# A nanobody against a Paraburkholderia DUF3331 protein

The target was a DUF3331 domain-containing protein from Paraburkholderia.

Target sequence: MAARAVFNGRVPTIRSIEWQTDTTVLVSWSDATRGSYLDQTWRAGYARVSGVCALSGMSVKRGDVVFRPFHRGTAPPSNALDMILASVLTRYAAGQLVLA

Starting nanobody, numbered sequentially along the chain: QVQLVESGGGLVQAGDSLRLSCAASGRTSGIIEMGWFRQAPGKERERVASIFPALDAPDYADSVKGRFTISRDNAKRTLYLQMNTLKPEDTAVYYCAAVDTSNNTYWGQGTQVTVSS

Predicted structure:
């Protein structure tokens, strides 16, 4: 499930995404400027602001279901404001399975 | 493994309403997204509406926004599609689908919806 978002010439590399529960995924990613994480926990929620999906580059609107990095008791990660559209995670995977 | 069974399709006139049901059975605890797809003759299957059950967060194709409503009854493990203001263009076989945490996709058998002018 390696995928890449391309926007404004800047691309974080999503190395892997693994569903942990119906509301959490483990995301491994790297970026030349922001560093990297192995198996970072991301949680589902609603987008609080507009933005861009880190996986697909599609627009995110306030109120969209997104996954965001979760952290507790530590400094925020360098990608704390990143969002991935939940629909991108399920529809792209489902679409690939359906089309194949 | 999850089994999905659609019901509620039929023949209606333009402007009518219809409600589709999708009963889910089996190991439904790992389902992360459910949805309705449709396929008209000679066309590719297209997404109509979807929902993340744990968040009760619906999403709709542009062609049905404002007319269709997706919902779920957790106690009965049933997904619904309320279709209002039906048009002949809505004529299709409607399929229920679900995706689990292992990225397995499950499909129902489909239910025919026919909207006459």

All structures and outcomes here are computational predictions, and none has been confirmed by experiment.

## The CDR2 loop

The first mutant carried A54P, in CDR2, where the binder's Ala54 only grazed the target's loop residues Asp22 and Thr23. What followed for predicted binding was enhancement, and the mutant became the incumbent, the best design so far and the base for further edits. Pro54 settled against both residues and the pose shifted, bringing the binder's Phe52 onto the target's Ala44 and Phe67, and its Leu55 onto Gly45. Proline restricts the backbone, so it may have held CDR2 in a shape that suited this surface.

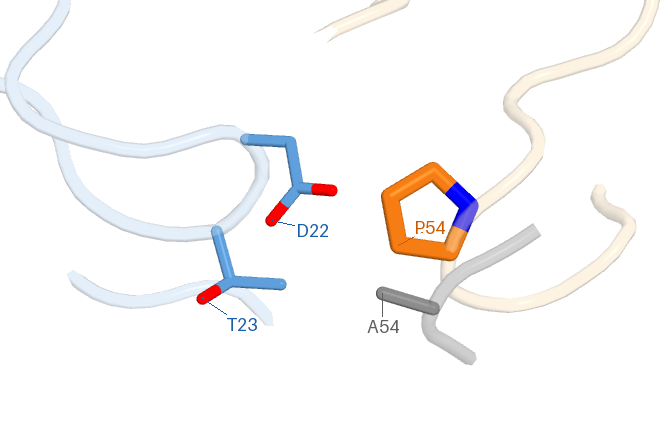
A54P beside the target's Asp22 and Thr23, with the old side chain gray, the new one orange and target residues blue. Each close-up shows one of several predicted models, with close polar atoms joined by dashes; some don't hold up in repeat predictions, and the text doesn't count them.

P54V replaced that proline, which rested on the target's Asp22 and Thr23, with valine. The prediction marked this mutant as a far poorer binder, and it could not be placed reliably on the target. Valine is similar in size but branched and without the ring, which suggests that backbone shape mattered more here than nonpolar bulk.

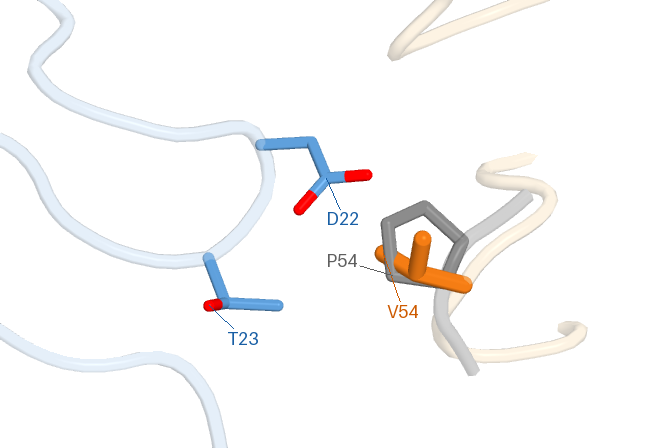
P54V laid onto the earlier pose, beside the target's Asp22 and Thr23.

L55F enlarged the neighbouring Leu55, which lay across the target's strand residues Ala44, Gly45 and Val65. Modelled engagement of the target waned sharply, and leucine stayed. No trustworthy complex emerged, so there were no contacts to explain why an aromatic ring fared badly in this design.

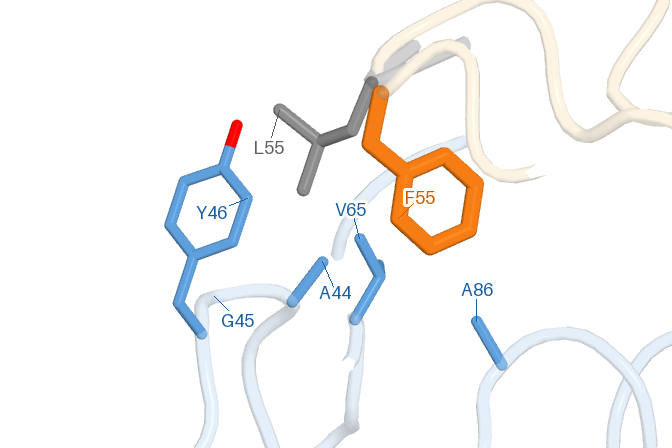
L55F laid onto the earlier pose, with the target's Ala44, Gly45, Tyr46, Val65 and Ala86.

F52W altered a CDR2 residue that spanned the target's Trp19, Ala44, Val65 and Phe67 on the strands and Ala86 and Thr90 on the helix. There was reason to expect much weaker binding, and the binder's position became uncertain. Phenylalanine probably fitted this largely nonpolar site closely, leaving little room for an indole.

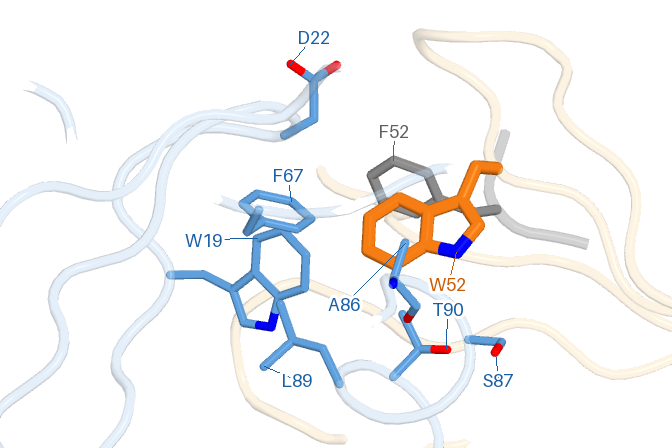
F52W among the target's Trp19, Asp22, Phe67, Ala86, Ser87, Leu89 and Thr90.

## CDR1 and CDR3 around the target's Trp19

I32L swapped isomers in CDR1, where the binder's Ile32 leaned on the target's Trp19 and Asp22. With this edit, the complex was predicted to be far less stable, and its arrangement was left in doubt. Leucine keeps the volume and hydrophobicity but moves the branch outward by a carbon, so the site seemed to depend on shape.

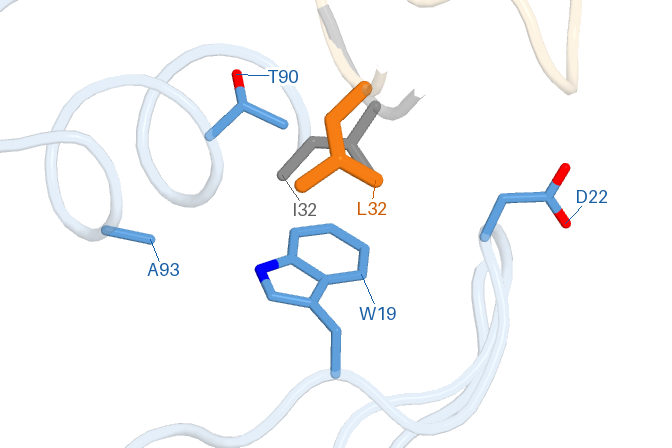
I32L with the target's Trp19, Asp22, Thr90 and Ala93.

N103D put a negative charge in CDR3, at an asparagine that only brushed the target's Trp19, Ala93 and Leu97. It rendered the binder far less potent in the prediction, with no dependable binding geometry. Those neighbours are nonpolar and would presumably offer a carboxylate nothing in return for the water it shed.

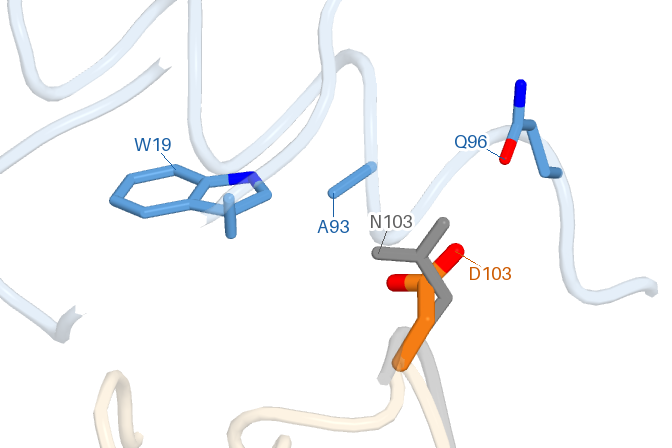
N103D laid onto the earlier pose, near the target's Trp19, Ala93 and Gln96.

The binder was next changed by T101H, at a CDR3 threonine seated against the target's Trp19 and Asp22. The computed consequence was a severe impairment of binding, and no clear docking was found. An imidazole may simply have been too large for the space the threonine occupied.

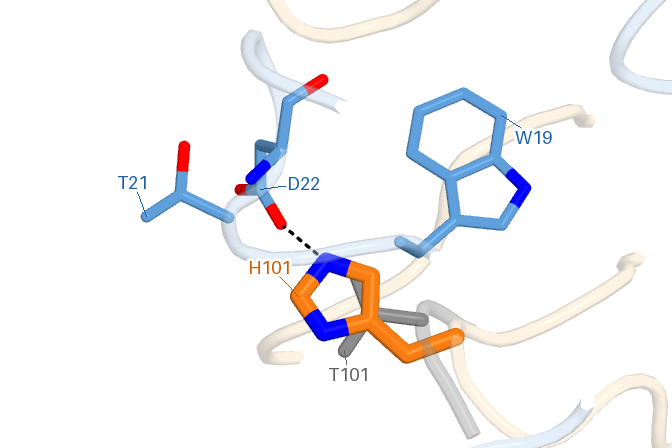
T101H beside the target's Trp19, Thr21 and Asp22.

T101P put proline in place of the same threonine, next to the target's Trp19 and Asp22. This mutant was also predicted to bind far worse, again without a credible placement. Proline removes both the hydroxyl and the backbone NH, and its constraint, apparently useful in CDR2, may have distorted CDR3.

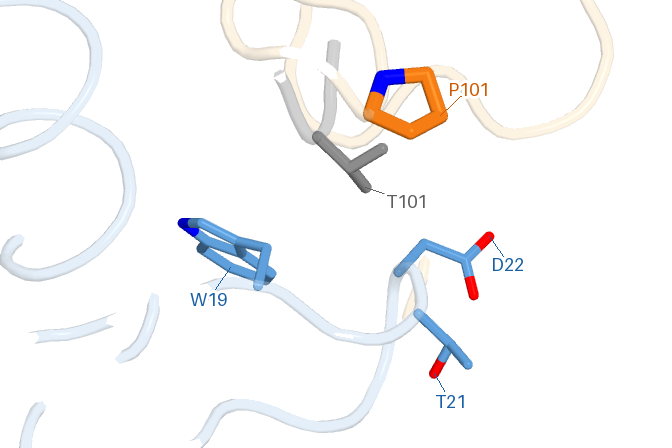
T101P laid onto the earlier pose, beside the target's Trp19, Thr21 and Asp22.

N103L exchanged the binder's Asn103, with its glancing contacts to the target's Trp19, Ala93 and Leu97, for a hydrocarbon side chain of similar shape. Predicted engagement intensified greatly, and this mutant, which retained Pro54, became the incumbent. Leu103 nestled against the target's Ala3 and Ala93. Elsewhere, the binder's Thr101 gained contact with Thr21, while its Phe52 lost contact with Trp19. The likely explanation is that leucine could cover a nonpolar patch that suited neither an amide nor a carboxylate.

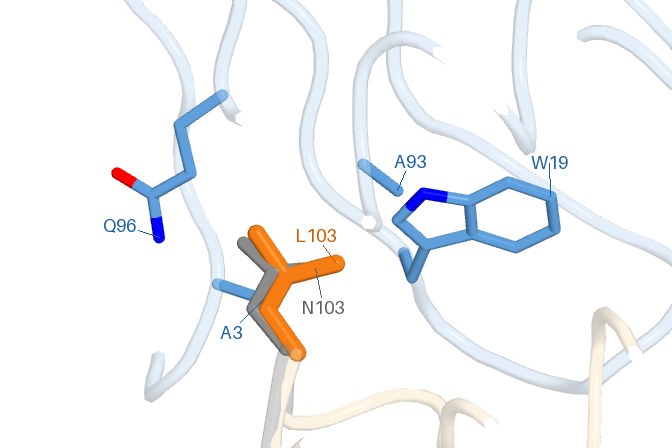
N103L with the target's Ala3, Trp19, Ala93 and Gln96.

## The nonpolar centre and the target's Asp22 loop

F52H changed the ring that the incumbent held against the target's Ala44, Val65, Phe67, Ala86 and Thr90. The expectation was of much weaker binding, and the modelled complex was unreliable. Histidine is smaller and more polar, and its nitrogens would probably find few partners here. Together with the tryptophan result, this suggested that aromaticity alone was not enough.

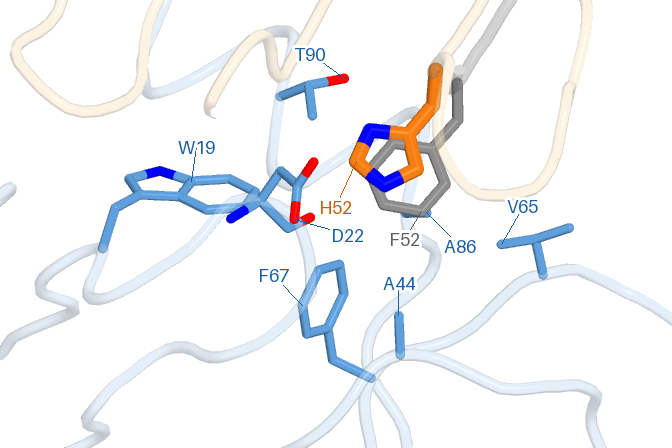
F52H among the target's Trp19, Asp22, Ala44, Val65, Phe67, Ala86 and Thr90.

G30E added an acidic side chain in CDR1, where the binder's Gly30 just reached the target's Asp22. Once the binder acquired it, the computed complex was much less stable and had no well-defined orientation. Repulsion from Asp22 is one plausible cause, and the loss of a backbone conformation open to glycine is another. This mutant could not separate them.

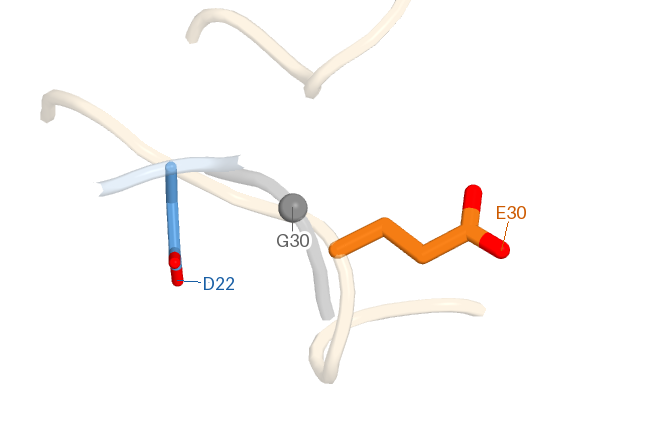
G30E laid onto the earlier pose, near the target's Asp22.

P54N offered a polar amide in place of the proline lying against the target's Asp22 and Thr23. The edit left the binder far less potent in the model, which could not position it with confidence. Asparagine could in principle hydrogen-bond to either residue, but like alanine and valine it lacks the ring, which strengthened the case for a conformational role.

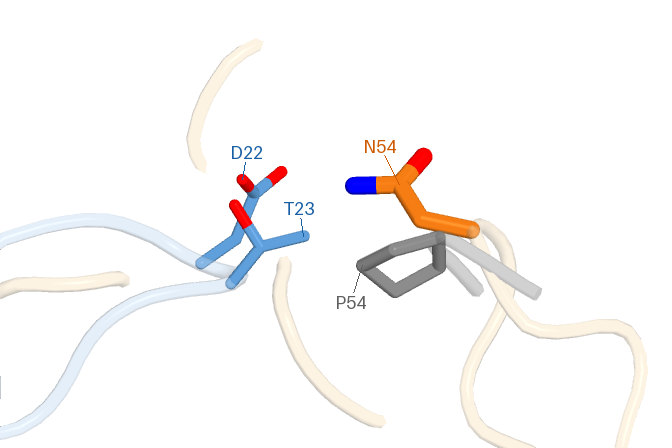
P54N laid onto the earlier pose, beside the target's Asp22 and Thr23.

## CDR3 beside the target's Ala93

L103F enlarged the binder's Leu103, which sat against the target's Ala3 and Ala93. What followed was a predicted impairment of binding, so leucine was kept. Phe103 retained those contacts and also reached Trp19 and Gln96. The binder's Phe52 regained Trp19 and its Val99 met Ala93, but its Ile32 lost Thr90. The ring may have nudged the interface out of its best fit, although the contacts did not settle this. Touching more of the target did not make a better design.

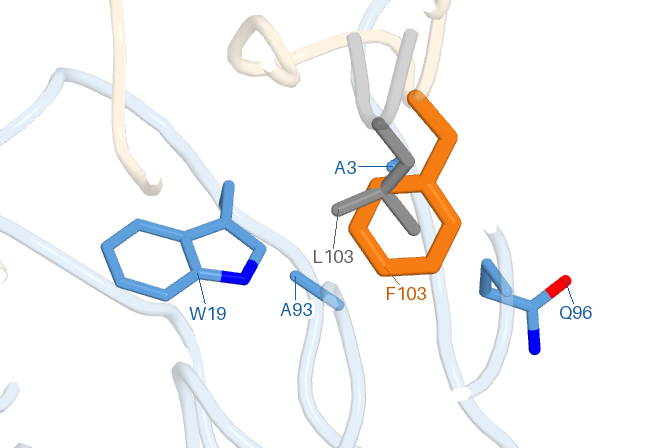
L103F with the target's Ala3, Trp19, Ala93 and Gln96.

L103R put a long, positively charged side chain where leucine met the target's Ala3 and Ala93. The prediction labelled this mutant a poorer binder than the incumbent. Arg103 stayed against Ala93 and formed a hydrogen bond to the backbone of the target's Ile17, but no longer covered Ala3. That bond apparently did not repay the lost packing and the cost of bringing a charge to a nonpolar patch.

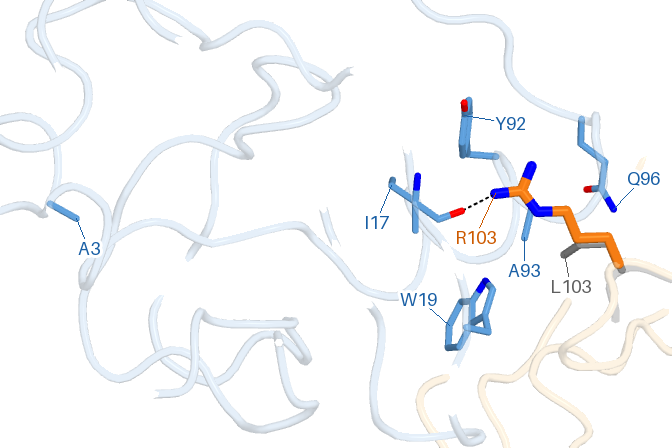
L103R with the target's Ala3, Ile17, Trp19, Tyr92, Ala93 and Gln96.

## Along the target's strands

F52G removed the binder side chain that bridged the target's Ala44, Val65 and Phe67 to its Ala86 and Thr90. Computed engagement fell away steeply, and no convincing complex was obtained. Glycine would leave a cavity and loosen the loop, consistent with phenylalanine serving as a closely fitted anchor.

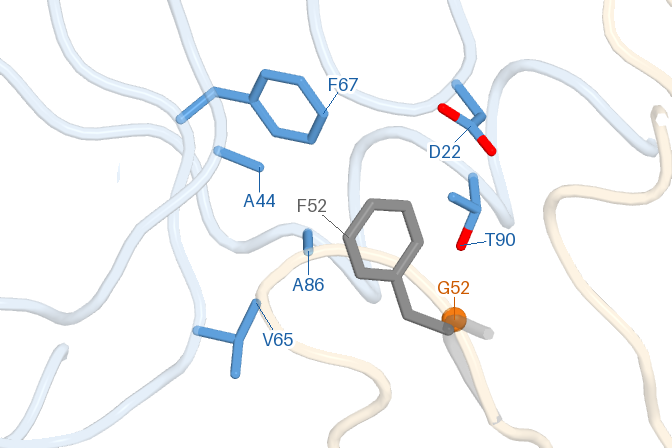
F52G laid onto the earlier pose, with the target's Asp22, Ala44, Val65, Phe67, Ala86 and Thr90.

T101N placed an amide at the binder's Thr101, which in this incumbent contacted the target's Trp19, Thr21 and Asp22. There were grounds to expect far weaker binding. Asn101 only skimmed those residues, along with the target's Ala2 and Ala3. Since histidine and proline had also fared badly, threonine's compact, branched shape was probably what made the close fit possible.

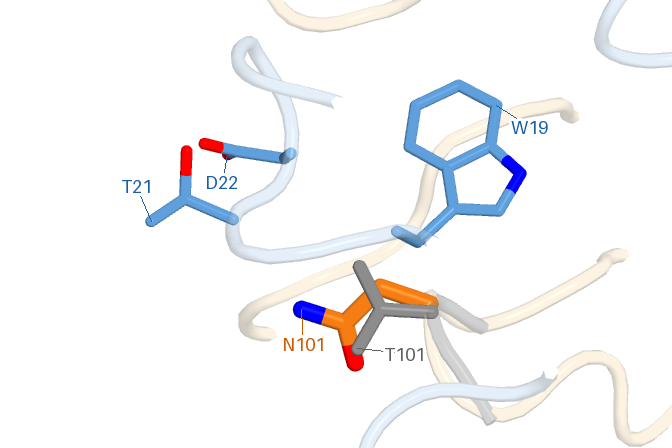
T101N beside the target's Trp19, Thr21 and Asp22.

L55V shortened the binder's Leu55, which now covered the target's Ala44, Gly45, Tyr46 and Val65. With valine there, the complex was predicted to be much less stable. Val55 kept only the contact with Val65, so it was evidently too short to reach the neighbouring strand.

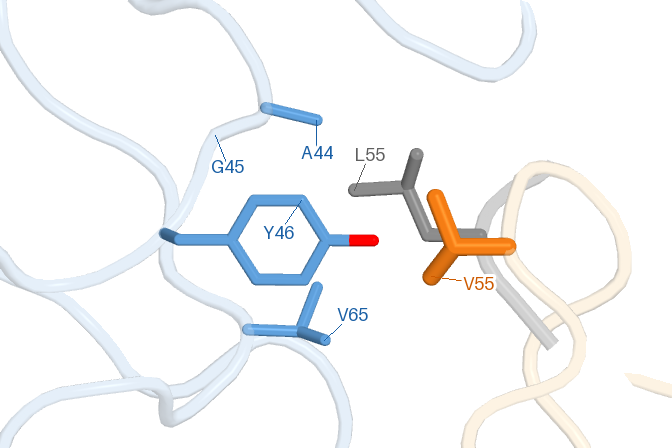
L55V with the target's Ala44, Gly45, Tyr46 and Val65.

L55F was then tried again, this time in the incumbent carrying Leu103, where Leu55 lay over the target's Ala44, Gly45, Tyr46 and Val65. It rendered the binder more potent in the prediction, and the mutant became the incumbent. Phe55 contacted the same residues, and a flat ring may have covered the exposed surface around Gly45 more fully. Yet this edit had fared far worse earlier, in a design that differed only by having Asn103. Leu103 may have secured the pose enough for the ring to be accommodated, but the contacts did not explain the reversal.

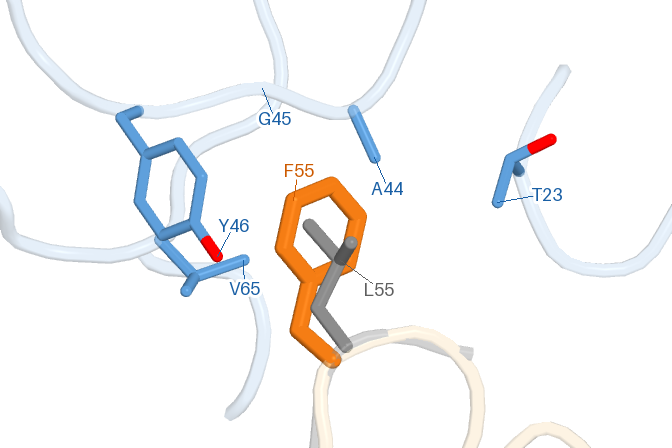
L55F with the target's Thr23, Ala44, Gly45, Tyr46 and Val65.

## The assembled interface

The best design overall combined A54P, N103L and L55F. It was predicted to bind far better than the starting nanobody, and its interface was modelled with confidence.

Final sequence: QVQLVESGGGLVQAGDSLRLSCAASGRTSGIIEMGWFRQAPGKERERVASIFPPFDAPDYADSVKGRFTISRDNAKRTLYLQMNTLKPEDTAVYYCAAVDTSLNTYWGQGTQVTVSS

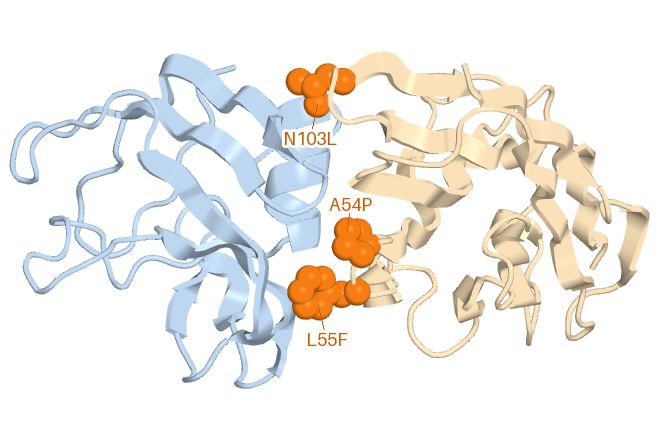
The whole final complex, with the target pale blue, the binder pale orange and the side chains that differ from the start as orange spheres.

The predictions favored closely fitted, mostly nonpolar side chains. In the binder's CDR2, that meant phenylalanine at 52, between the target's strands and helix, and proline at 54, against Asp22 and Thr23. Position 55 needed enough reach to span the target's Ala44 to Tyr46 and Val65. Leucine served, and phenylalanine did better only with Leu103 present. Around the target's Trp19, the preference was for the binder's branched Ile32 and Thr101, and for leucine at 103, which in the final model lay against Trp19 and Ala93.

The final model also retained a salt bridge from the binder's Asp59 to the target's Arg91, with the binder's like-charged Arg47 close by. Neither binder position was edited, so their contributions remained untested.

The predictions argued against charge or an aromatic ring at binder position 103, glutamate at 30 near the target's Asp22, and a shorter side chain at 55. They also disfavored every replacement tried for Ile32, Phe52, Pro54 and Thr101, including those that looked conservative.